Researcher: How does an antibody grip a helical surface where greasy leucines and valines lie among positively charged lysine and arginine? The target is the head-to-tail stopper from an unclassified Rhizobacter, possibly just one domain of it.

Target sequence: MLDNIFTRKLAVLYARVGRDAQFTPAGGDAQPVRVLLDEPGSTGLDGMQARAEPTIRMQSADAPNGVHRGDRFTVAGKTWAAREAGVPVLDGTELQVELKAVQT

Starting heavy and light variable domains, each numbered sequentially: VH: QVQLQQPGAEVVKPGASVRLSCKASGYTFKDHLLNWVKQRPGQGLEWIGNIYPLFNYINHNEKFKSKATLTADTSSSTAYMQLSSLTSDDSAVYYCARGDDDFLSLDYWGQGTTLTVSS VL: DVQMTQSPASLSVSVGETVTITCRASENLKKDVAWYQQKQGKSPQLLVYAASKLAAGVPSRFSGSGSGTQYSLKINSLQSEDFGSYYCQHEYNSDFTFGSGTKLEIK

Here is the predicted structure of the unmutated complex.
Amino acid sequence: MLDNIFTRKLAVLYARVGRDAQFTPAGGDAQPVRVLLDEPGSTGLDGMQARAEPTIRMQSADAPNGVHRGDRFTVAGKTWAAREAGVPVLDGTELQVELKAVQT
Amino acid sequence: QVQLQQPGAEVVKPGASVRLSCKASGYTFKDHLLNWVKQRPGQGLEWIGNIYPLFNYINHNEKFKSKATLTADTSSSTAYMQLSSLTSDDSAVYYCARGDDDFLSLDYWGQGTTLTVSS
Amino acid sequence: DVQMTQSPASLSVSVGETVTITCRASENLKKDVAWYQQKQGKSPQLLVYAASKLAAGVPSRFSGSGSGTQYSLKINSLQSEDFGSYYCQHEYNSDFTFGSGTKLEIK
């Protein structure tokens, strides 16, 4: 299904447009990954900065055991938890992860 | 011959929304970032955001995150930007521009759409 | 967030002179910098990418240089078609911020 050209373009996208993050699986060590960050905009006339709960995409190869609910990500200076298991997208080449704020 | 085709002008009323289009030809549309850039009269360039249609990846300048909604239709090779809650500050020329595959520089530009927000 | 400041903001020069336009950033850009020319009433055009690589068809009188937080565009032996506005841009890490611009006018 996916050829070497597609895989190269995906890797270039992550290298050029992605952001550095740390992925910490539950019970495991933190490891560096590149992620594509999709932050929702602030809400309009409510006047308060709504806490943005981002989603990320990551290459599936960077999480060979998948992403599980509660796994941690540090990105854009904040630590987040995976809201649910990572969802395979793009024919399984990526995982999409919805994040939630972590209470300290 | 890479081309990015934009309508020349749009006139809209304050408070409305508008959807600006950018039709691509001469390259594989889904394989390149498609960027949007704002330029108010006599002012500099402001990057609004981009979309990578192949991977459905959207990235915004934080300033425009609530103002602009970016989409792409790969079947028609057309990128769209919807601007909401229009005010006179939104009156500007809006360019679309293609990102280079490897370096992401903006190598081809549309002619721009002049948006006028007027009562 | 990356801030990009160009200097000078405007410059009056004569044909045949050499000019240097500088772009300073609030953080290390790792040479992920492009330069654009915009002639009056026209769309911008790419001149330089990756700090120093000339875009296709750009005359060799244009050159880019720099590293870290400071980058420059040099125009040797200015021609009449070179007047207009010039912009630097960061082109990496989801940050595509343009510099403030430099207007190059005929003296």
């Amino acid at each position: 299904m996916l050829d070497n050209i597609f895989t190269r373009k995906l890797a270039v996208l992550y290298a050029r447009v992605g952001r550095d993050a740390q992925f910490t699986p539950a019970g495991g060590d933190a490891q560096p990954v590149r992620v594509l960050l999709d932050e929702p905009g602030s809400t309009g006339l409510d006047g308060m900065q709504a806490r943005a709960e981002p989603t990320i995409r990551m290459q599936s190869a960077d999480a060979p055991n998948g992403v599980h609910r509660g796994d941690r990500f540090t990105v854009a200076g904040k630590t987040w938890a995976a809201r649910e298991a990572g969802v395979p997208v793009l024919d399984g080449t990526e995982l999409q992860v919805e994040l939630k704020a972590v209470q300290t | 011959q890479v081309q990015l085709q934009q309508p020349g002008a749009e006139v809209v009323k304050p408070g409305a929304s508008v959807r600006l289009s950018c039709k691509a030809s001469g390259y594989t549309f889904k394989d390149h970032l498609l960027n949007w850039v704002k330029q108010r009269p006599g002012q500099g360039l402001e990057w609004i955001g981009n979309i990578y249609p192949l991977f459905n990846y959207i990235n915004h300048n934080e300033k425009f995150k609530s103002k602009a909604t970016l989409t792409a239709d790969t079947s028609s090779s057309t990128a769209y930007m919807q601007l909401s809650s229009l005010t006179s500050d939104d009156s500007a020329v809006y360019y679309c521009a293609r990102g280079d595959d490897d370096f992401l520089s903006l190598d081809y530009w549309g002619q721009g759409t002049t948006l006028t927000v007027s009562s | 967030d990356v801030q990009m400041t160009q200097s000078p903001a405007s410059l009056s020069v004569s044909v045949g002179e050499t000019v240097t336009i500088t772009c300073r950033a609030s953080e290390n850009l790792k040479k992920d910098v492009a330069w654009y020319q915009q002639k009056q009433g026209k769309s911008p055009q790419l001149l330089v990418y990756a700090a120093s690589k000339l875009a296709a068809g750009v005359p060799s009188r244009f050159s880019g240089s720099g590293s870290g937080t400071q980058y420059s565009l040099k125009i040797n032996s200015l021609q009449s078609e070179d007047f207009g506005s010039y912009y630097c841009q960061h082109e990496y890490n989801s940050d595509f911020t343009f510099g403030s611009g430099t207007k190059l006018e005929i003296k």

Modeller: It has to cover the nonpolar side chains while leaving the charges with water or a partner. All structures and outcomes here are computed, with nothing measured in a lab. Each trial is compared with the best design so far.

Researcher: Heavy Phe55, in CDR-H2, lies against the target's Phe6, Lys9, Leu10, Leu13 and Leu90, and its backbone hydrogen-bonds to Arg57. What does F55R do?

Modeller: It ranks lower, with no reliable placement of the antibody. Arginine probably suits this largely nonpolar pocket poorly, especially with positive charges nearby.

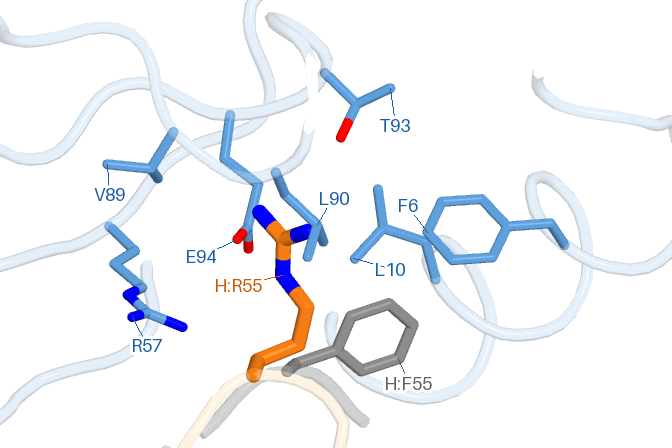
Heavy F55R laid onto the earlier pose near target Phe6, Leu10, Arg57 and Leu90, with the old side chain gray, the new one orange and target residues blue. Only one of the repeated predictions is pictured each time, with dashes for its possible hydrogen bonds; the description keeps to bonds found in a majority of the models.

Researcher: In the same loop, heavy Tyr57 touches the target's Val17 and Leu36. What about Y57F?

Modeller: The ranking holds about level, so tyrosine stays. Phenylalanine keeps both contacts, suggesting that the hydroxyl contributes little.

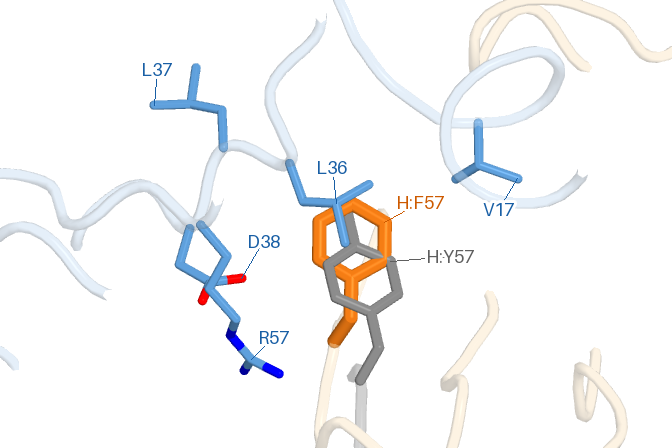
Heavy Y57F with target Val17, Leu36 and Arg57.

Researcher: Heavy Leu33, in CDR-H1, only grazes the target's Val17. How does L33Y fare?

Modeller: It is predicted to impair binding, and the pose becomes uncertain. There may be no room for a ring, despite leucine's light contact.

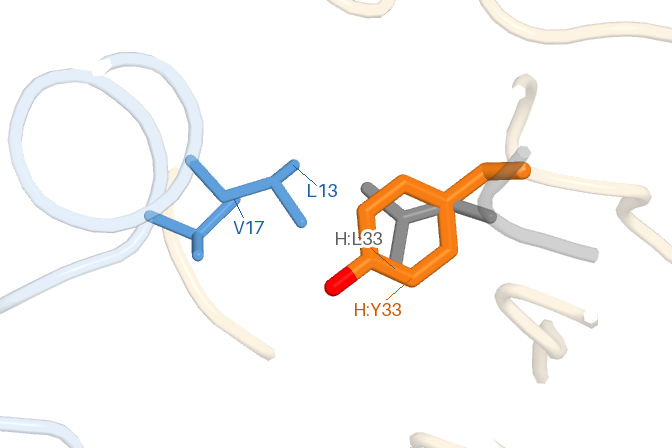
Heavy L33Y with target Leu13 and Val17.

Researcher: Heavy Leu104, in CDR-H3, rests against the target's Arg16 and Val17. And L104K?

Modeller: That ranks lower, without a dependable pose. Lysine would put a positive charge beside Arg16 and offer Val17 poorer nonpolar cover, which may explain it.

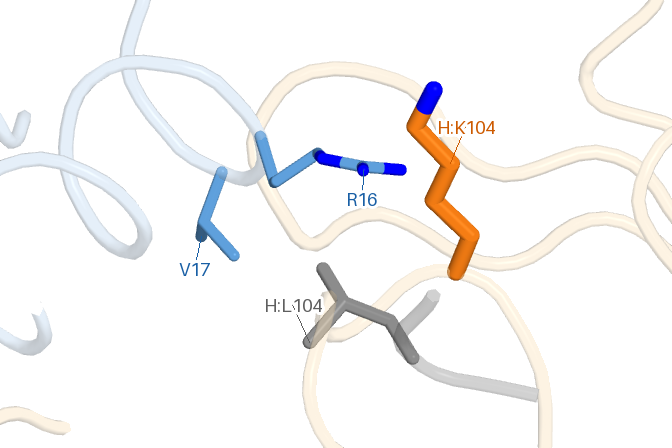
Heavy L104K laid onto the earlier pose beside target Arg16 and Val17.

Researcher: Light Glu91, in CDR-L3, has no lasting contact with the target. What happens with E91L?

Modeller: It ranks far higher and becomes the best design so far. The backbone of Leu91 hydrogen-bonds to the target's Arg16. Heavy Phe103 gains contact with Leu13 and Arg16, and heavy Tyr57 with Leu13, although light Ser94 loses its hydrogen bonds to Val17. Since the new bond uses backbone, the side chain probably acts indirectly, perhaps letting the loops settle once a charge is gone.

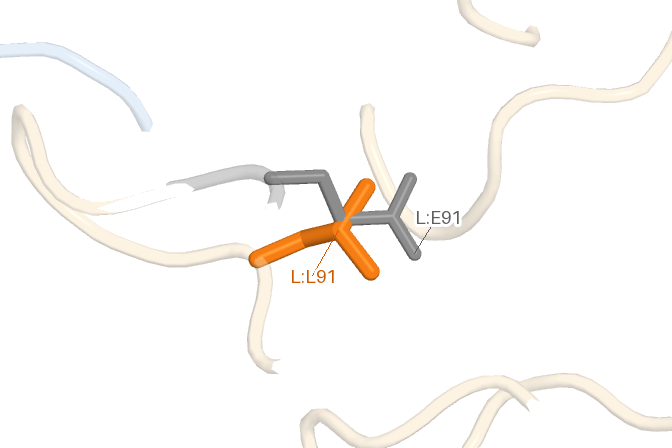
Light E91L, with no target residue close enough to draw.

Researcher: Heavy Phe103 now covers the target's Val12, Leu13, Arg16 and Val17, with a backbone hydrogen bond to Arg16. What does F103Y change?

Modeller: The design ranks lower. Tyrosine keeps those contacts, but heavy Asp31 loses its packing against Lys9, and heavy Tyr57 against Leu13. The hydroxyl may nudge the fit in this pose, though the local contacts show no cause.

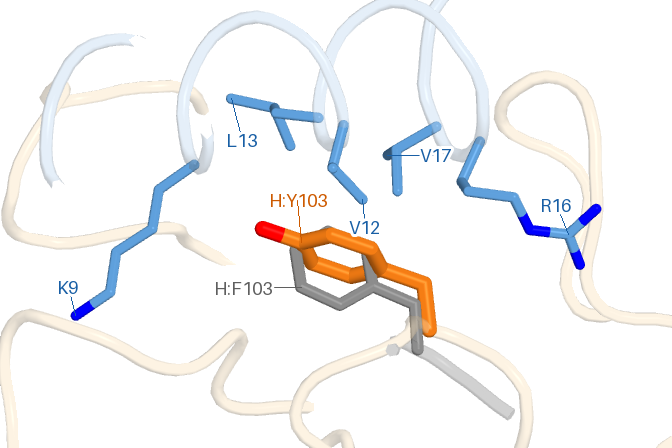
Heavy F103Y with target Val12, Leu13, Arg16 and Val17.

Researcher: Light Leu29, in CDR-L1, makes no consistent target contact. What about L29V?

Modeller: The swap is predicted to impair binding. Valine doesn't engage the target either, yet light Leu91 and Tyr92 lose contact with Arg16, and heavy Asp31 loses a salt bridge to Lys9. Leucine may support the neighbouring loops from beneath.

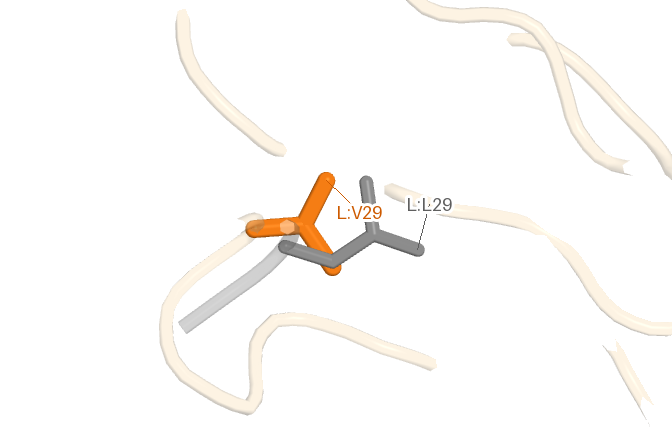
Light L29V, with the old binder laid onto the new pose and no target residue close enough to draw.

Researcher: Light Asn93, in CDR-L3, hydrogen-bonds to the target's Arg34 and pairs backbone to backbone with Arg16. How does N93W compare?

Modeller: It ranks lower. The pose moves, and tryptophan lies against Leu13 and Val17 without either hydrogen bond. Lys9 changes salt-bridge partner from heavy Asp31 to heavy Asp101. The added nonpolar contact apparently doesn't repay the polar ones lost.

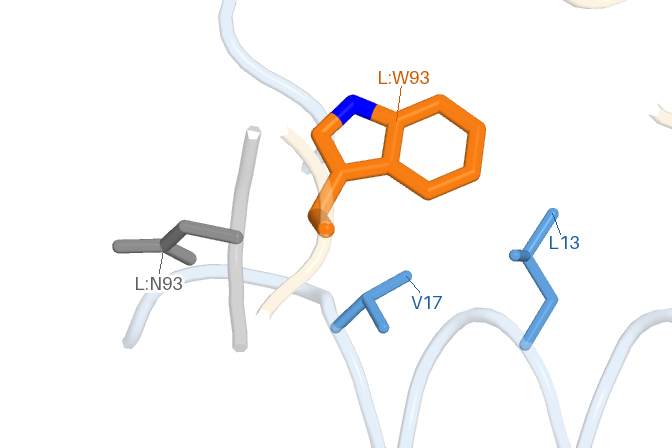
Light N93W near target Leu13 and Val17, with the old binder laid onto the new pose.

Researcher: This trial combines heavy F103Y, heavy L104Y and light D95E. Beforehand, Phe103 covers the target's Val12, Leu13, Arg16 and Val17, Leu104 only brushes Arg16, and CDR-L3's Asp95 has no regular contact. What is the outcome?

Modeller: Together they are predicted to improve binding, and all three join E91L in the best design so far. The pose shifts. Tyr104 takes over that stretch of helix and hydrogen-bonds to the backbone of Leu13, Tyr103 touches only Arg16, and Glu95 remains out of contact. Heavy Asp101 replaces Asp31 in the salt bridge to Lys9, and light Leu91 loses its bond to Arg16.

Tyr104 is a plausible contributor, but no swap is isolated as the cause. F103Y ranks lower by itself, so its effect may depend on its neighbours.

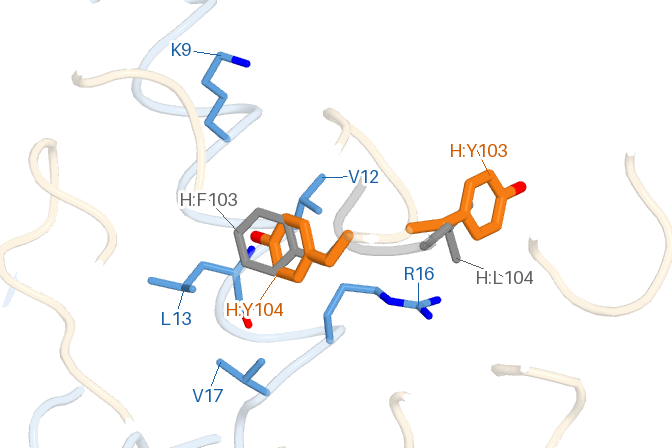
Heavy L104Y and F103Y near target Val12, Leu13, Arg16 and Val17, with the old binder laid onto the new pose.

Researcher: Heavy Asp102, in CDR-H3, now skims the target's Val12 and Arg16. What does D102F do?

Modeller: It makes little difference and isn't kept. The ring meets Val12 and the backbone hydrogen-bonds to Arg16, but this position may be too peripheral for that to count.

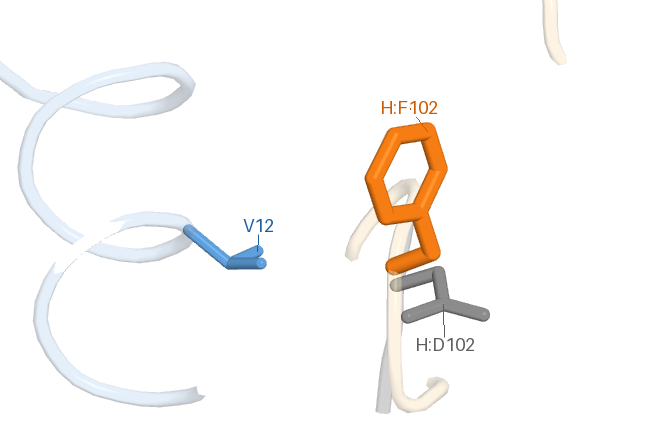
Heavy D102F with target Val12.

Researcher: Heavy Tyr57 currently sits against the target's Leu13 and Val17. What about Y57D?

Modeller: That ranks far lower, and no trustworthy pose emerges. Given that phenylalanine is tolerated, the likely need is a nonpolar ring, which a small charged side chain cannot replace.

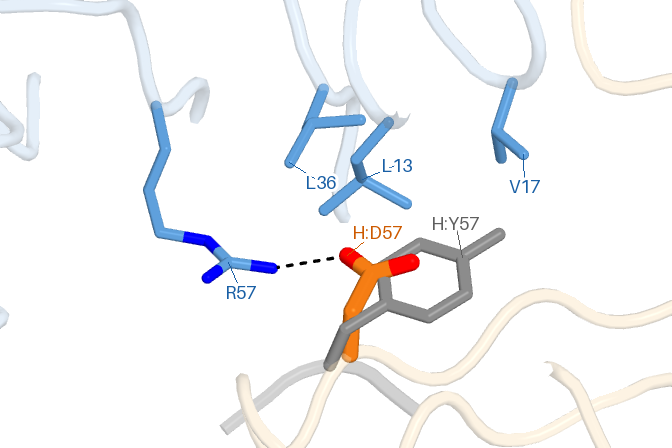
Heavy Y57D with target Leu13, Val17, Leu36 and Arg57.

Researcher: Heavy Asp101, in CDR-H3, forms the salt bridge with the target's Lys9. And D101F?

Modeller: The swap is predicted to impair binding severely, leaving the placement unresolved. It removes a negative partner for Lys9 and adds bulk near Arg8, and either could be responsible.

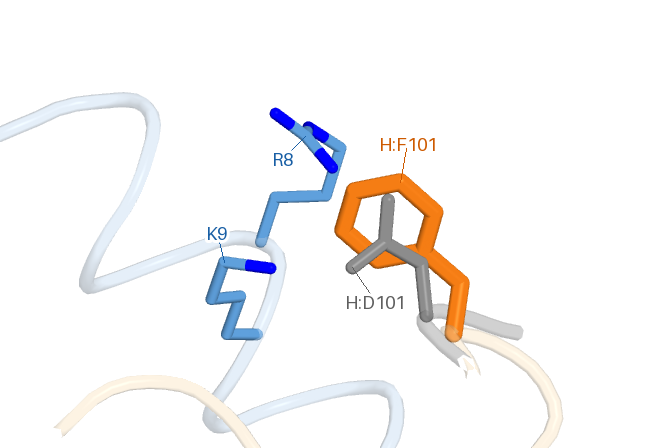
Heavy D101F laid onto the earlier pose near target Arg8 and Lys9.

Researcher: Heavy Asn56, in CDR-H2, hydrogen-bonds through its backbone to the target's Arg57. How does N56R fare?

Modeller: It ranks about the same, so asparagine stays. The bond survives, as one might expect when the side chain takes no part in it.

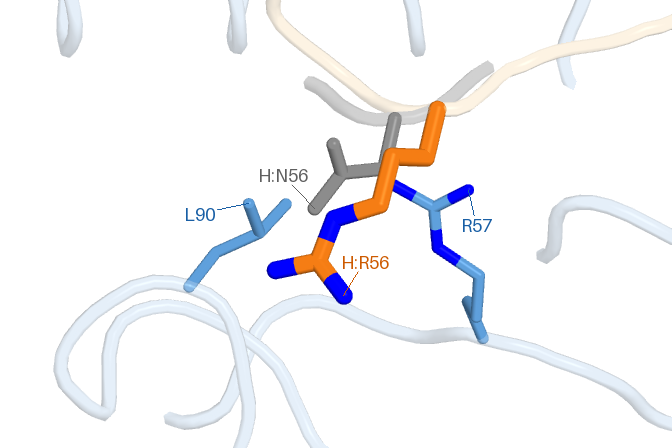
Heavy N56R with target Arg57 and Leu90.

Researcher: Nearby, heavy Leu54 touches the target's Phe6. What happens with L54M?

Modeller: Predicted binding is essentially unchanged, and leucine is retained. Methionine keeps Phe6 and also reaches Lys9, so either nonpolar side chain seems adequate.

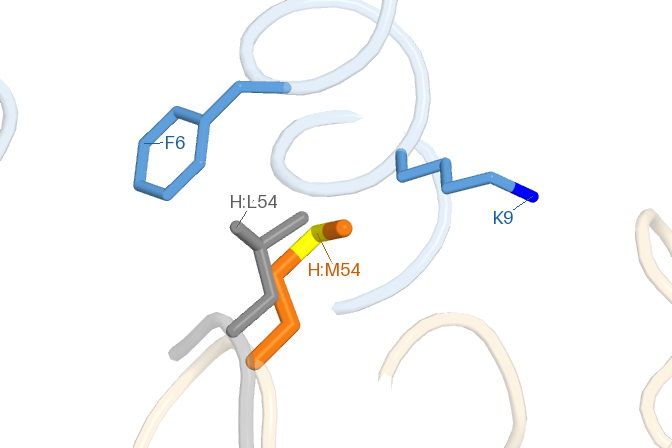
Heavy L54M with target Phe6 and Lys9.

Researcher: Heavy Phe29, in CDR-H1, has no persistent target contact. What does F29L do?

Modeller: It ranks higher and is carried into the best design so far. Leucine makes no steady contact either, while heavy Asp31 loses its packing against Lys9 and heavy Lys65 its hydrogen bond to the backbone of Glu39. The contacts don't explain the gain, though altered packing within the loop is possible.

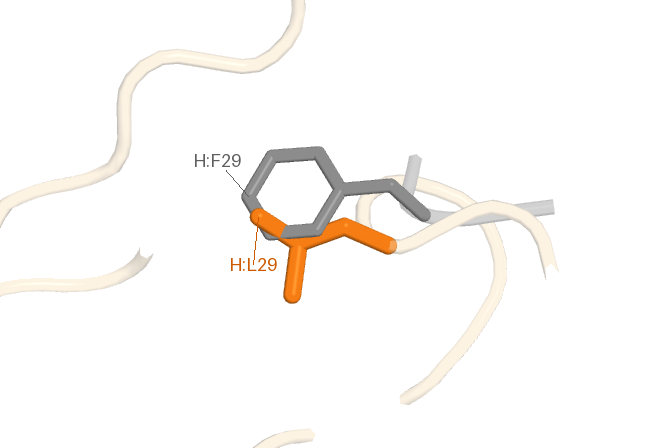
Heavy F29L, with no target residue close enough to draw.

Researcher: Heavy Tyr104 covers the target's Val12, Leu13, Arg16 and Val17 and hydrogen-bonds to the backbone of Leu13. What about Y104W?

Modeller: It ranks lower. Tryptophan covers the same residues but lacks the hydrogen bond. Heavy Tyr52 also loses Leu13, heavy Tyr57 loses Leu36, and light Phe96 loses Val17, suggesting that the larger ring holds its neighbours off the target.

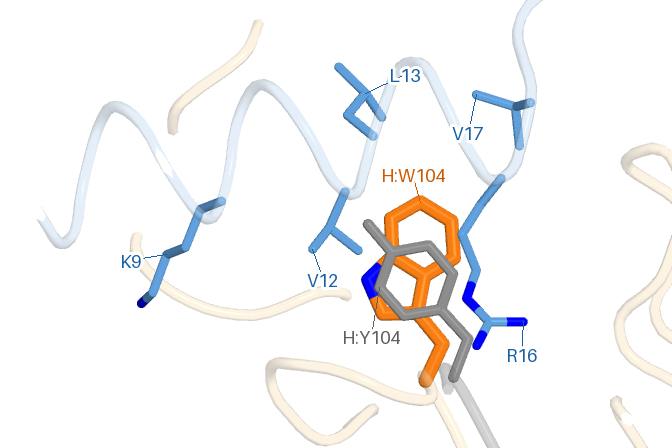
Heavy Y104W with target Val12, Leu13, Arg16 and Val17.

Researcher: Which design is best overall?

Modeller: The one with heavy F29L, F103Y and L104Y and light E91L and D95E. It ranks far higher than the start, and its interface is predicted with confidence.

Final sequences: VH: QVQLQQPGAEVVKPGASVRLSCKASGYTLKDHLLNWVKQRPGQGLEWIGNIYPLFNYINHNEKFKSKATLTADTSSSTAYMQLSSLTSDDSAVYYCARGDDDYYSLDYWGQGTTLTVSS VL: DVQMTQSPASLSVSVGETVTITCRASENLKKDVAWYQQKQGKSPQLLVYAASKLAAGVPSRFSGSGSGTQYSLKINSLQSEDFGSYYCQHLYNSEFTFGSGTKLEIK

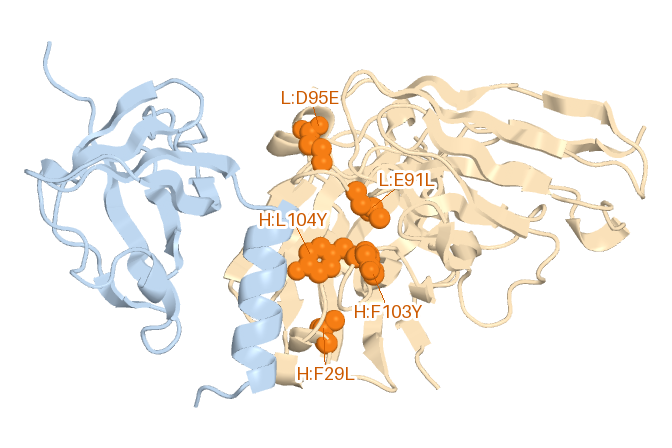
The whole final complex, with the target pale blue, the binder pale orange and side chains that differ from the start as orange spheres.

Researcher: So what does this target want from a binder?

Modeller: The predictions favor aromatic cover over its helical face. Heavy Phe55 fills the pocket around Phe6, Leu10, Leu13 and Leu90, and a ring at heavy 57 covers Val17 and Leu36. Heavy Tyr104 spans Val12 to Val17 and bonds to the backbone, with heavy Tyr52 and light Phe96 packing alongside. Acidic side chains meet the charges, heavy Asp101 pairing with Lys9 and light Asp32 with Arg16.

Behind the interface, they favor leucine at light 91 and at position 29 of both chains, while heavy 54, 56 and 102 tolerate the swaps tried. They disfavor charge at heavy 55, 57 and 104, loss of the acid at heavy 101, and oversized rings at heavy 33, heavy 104 and light 93.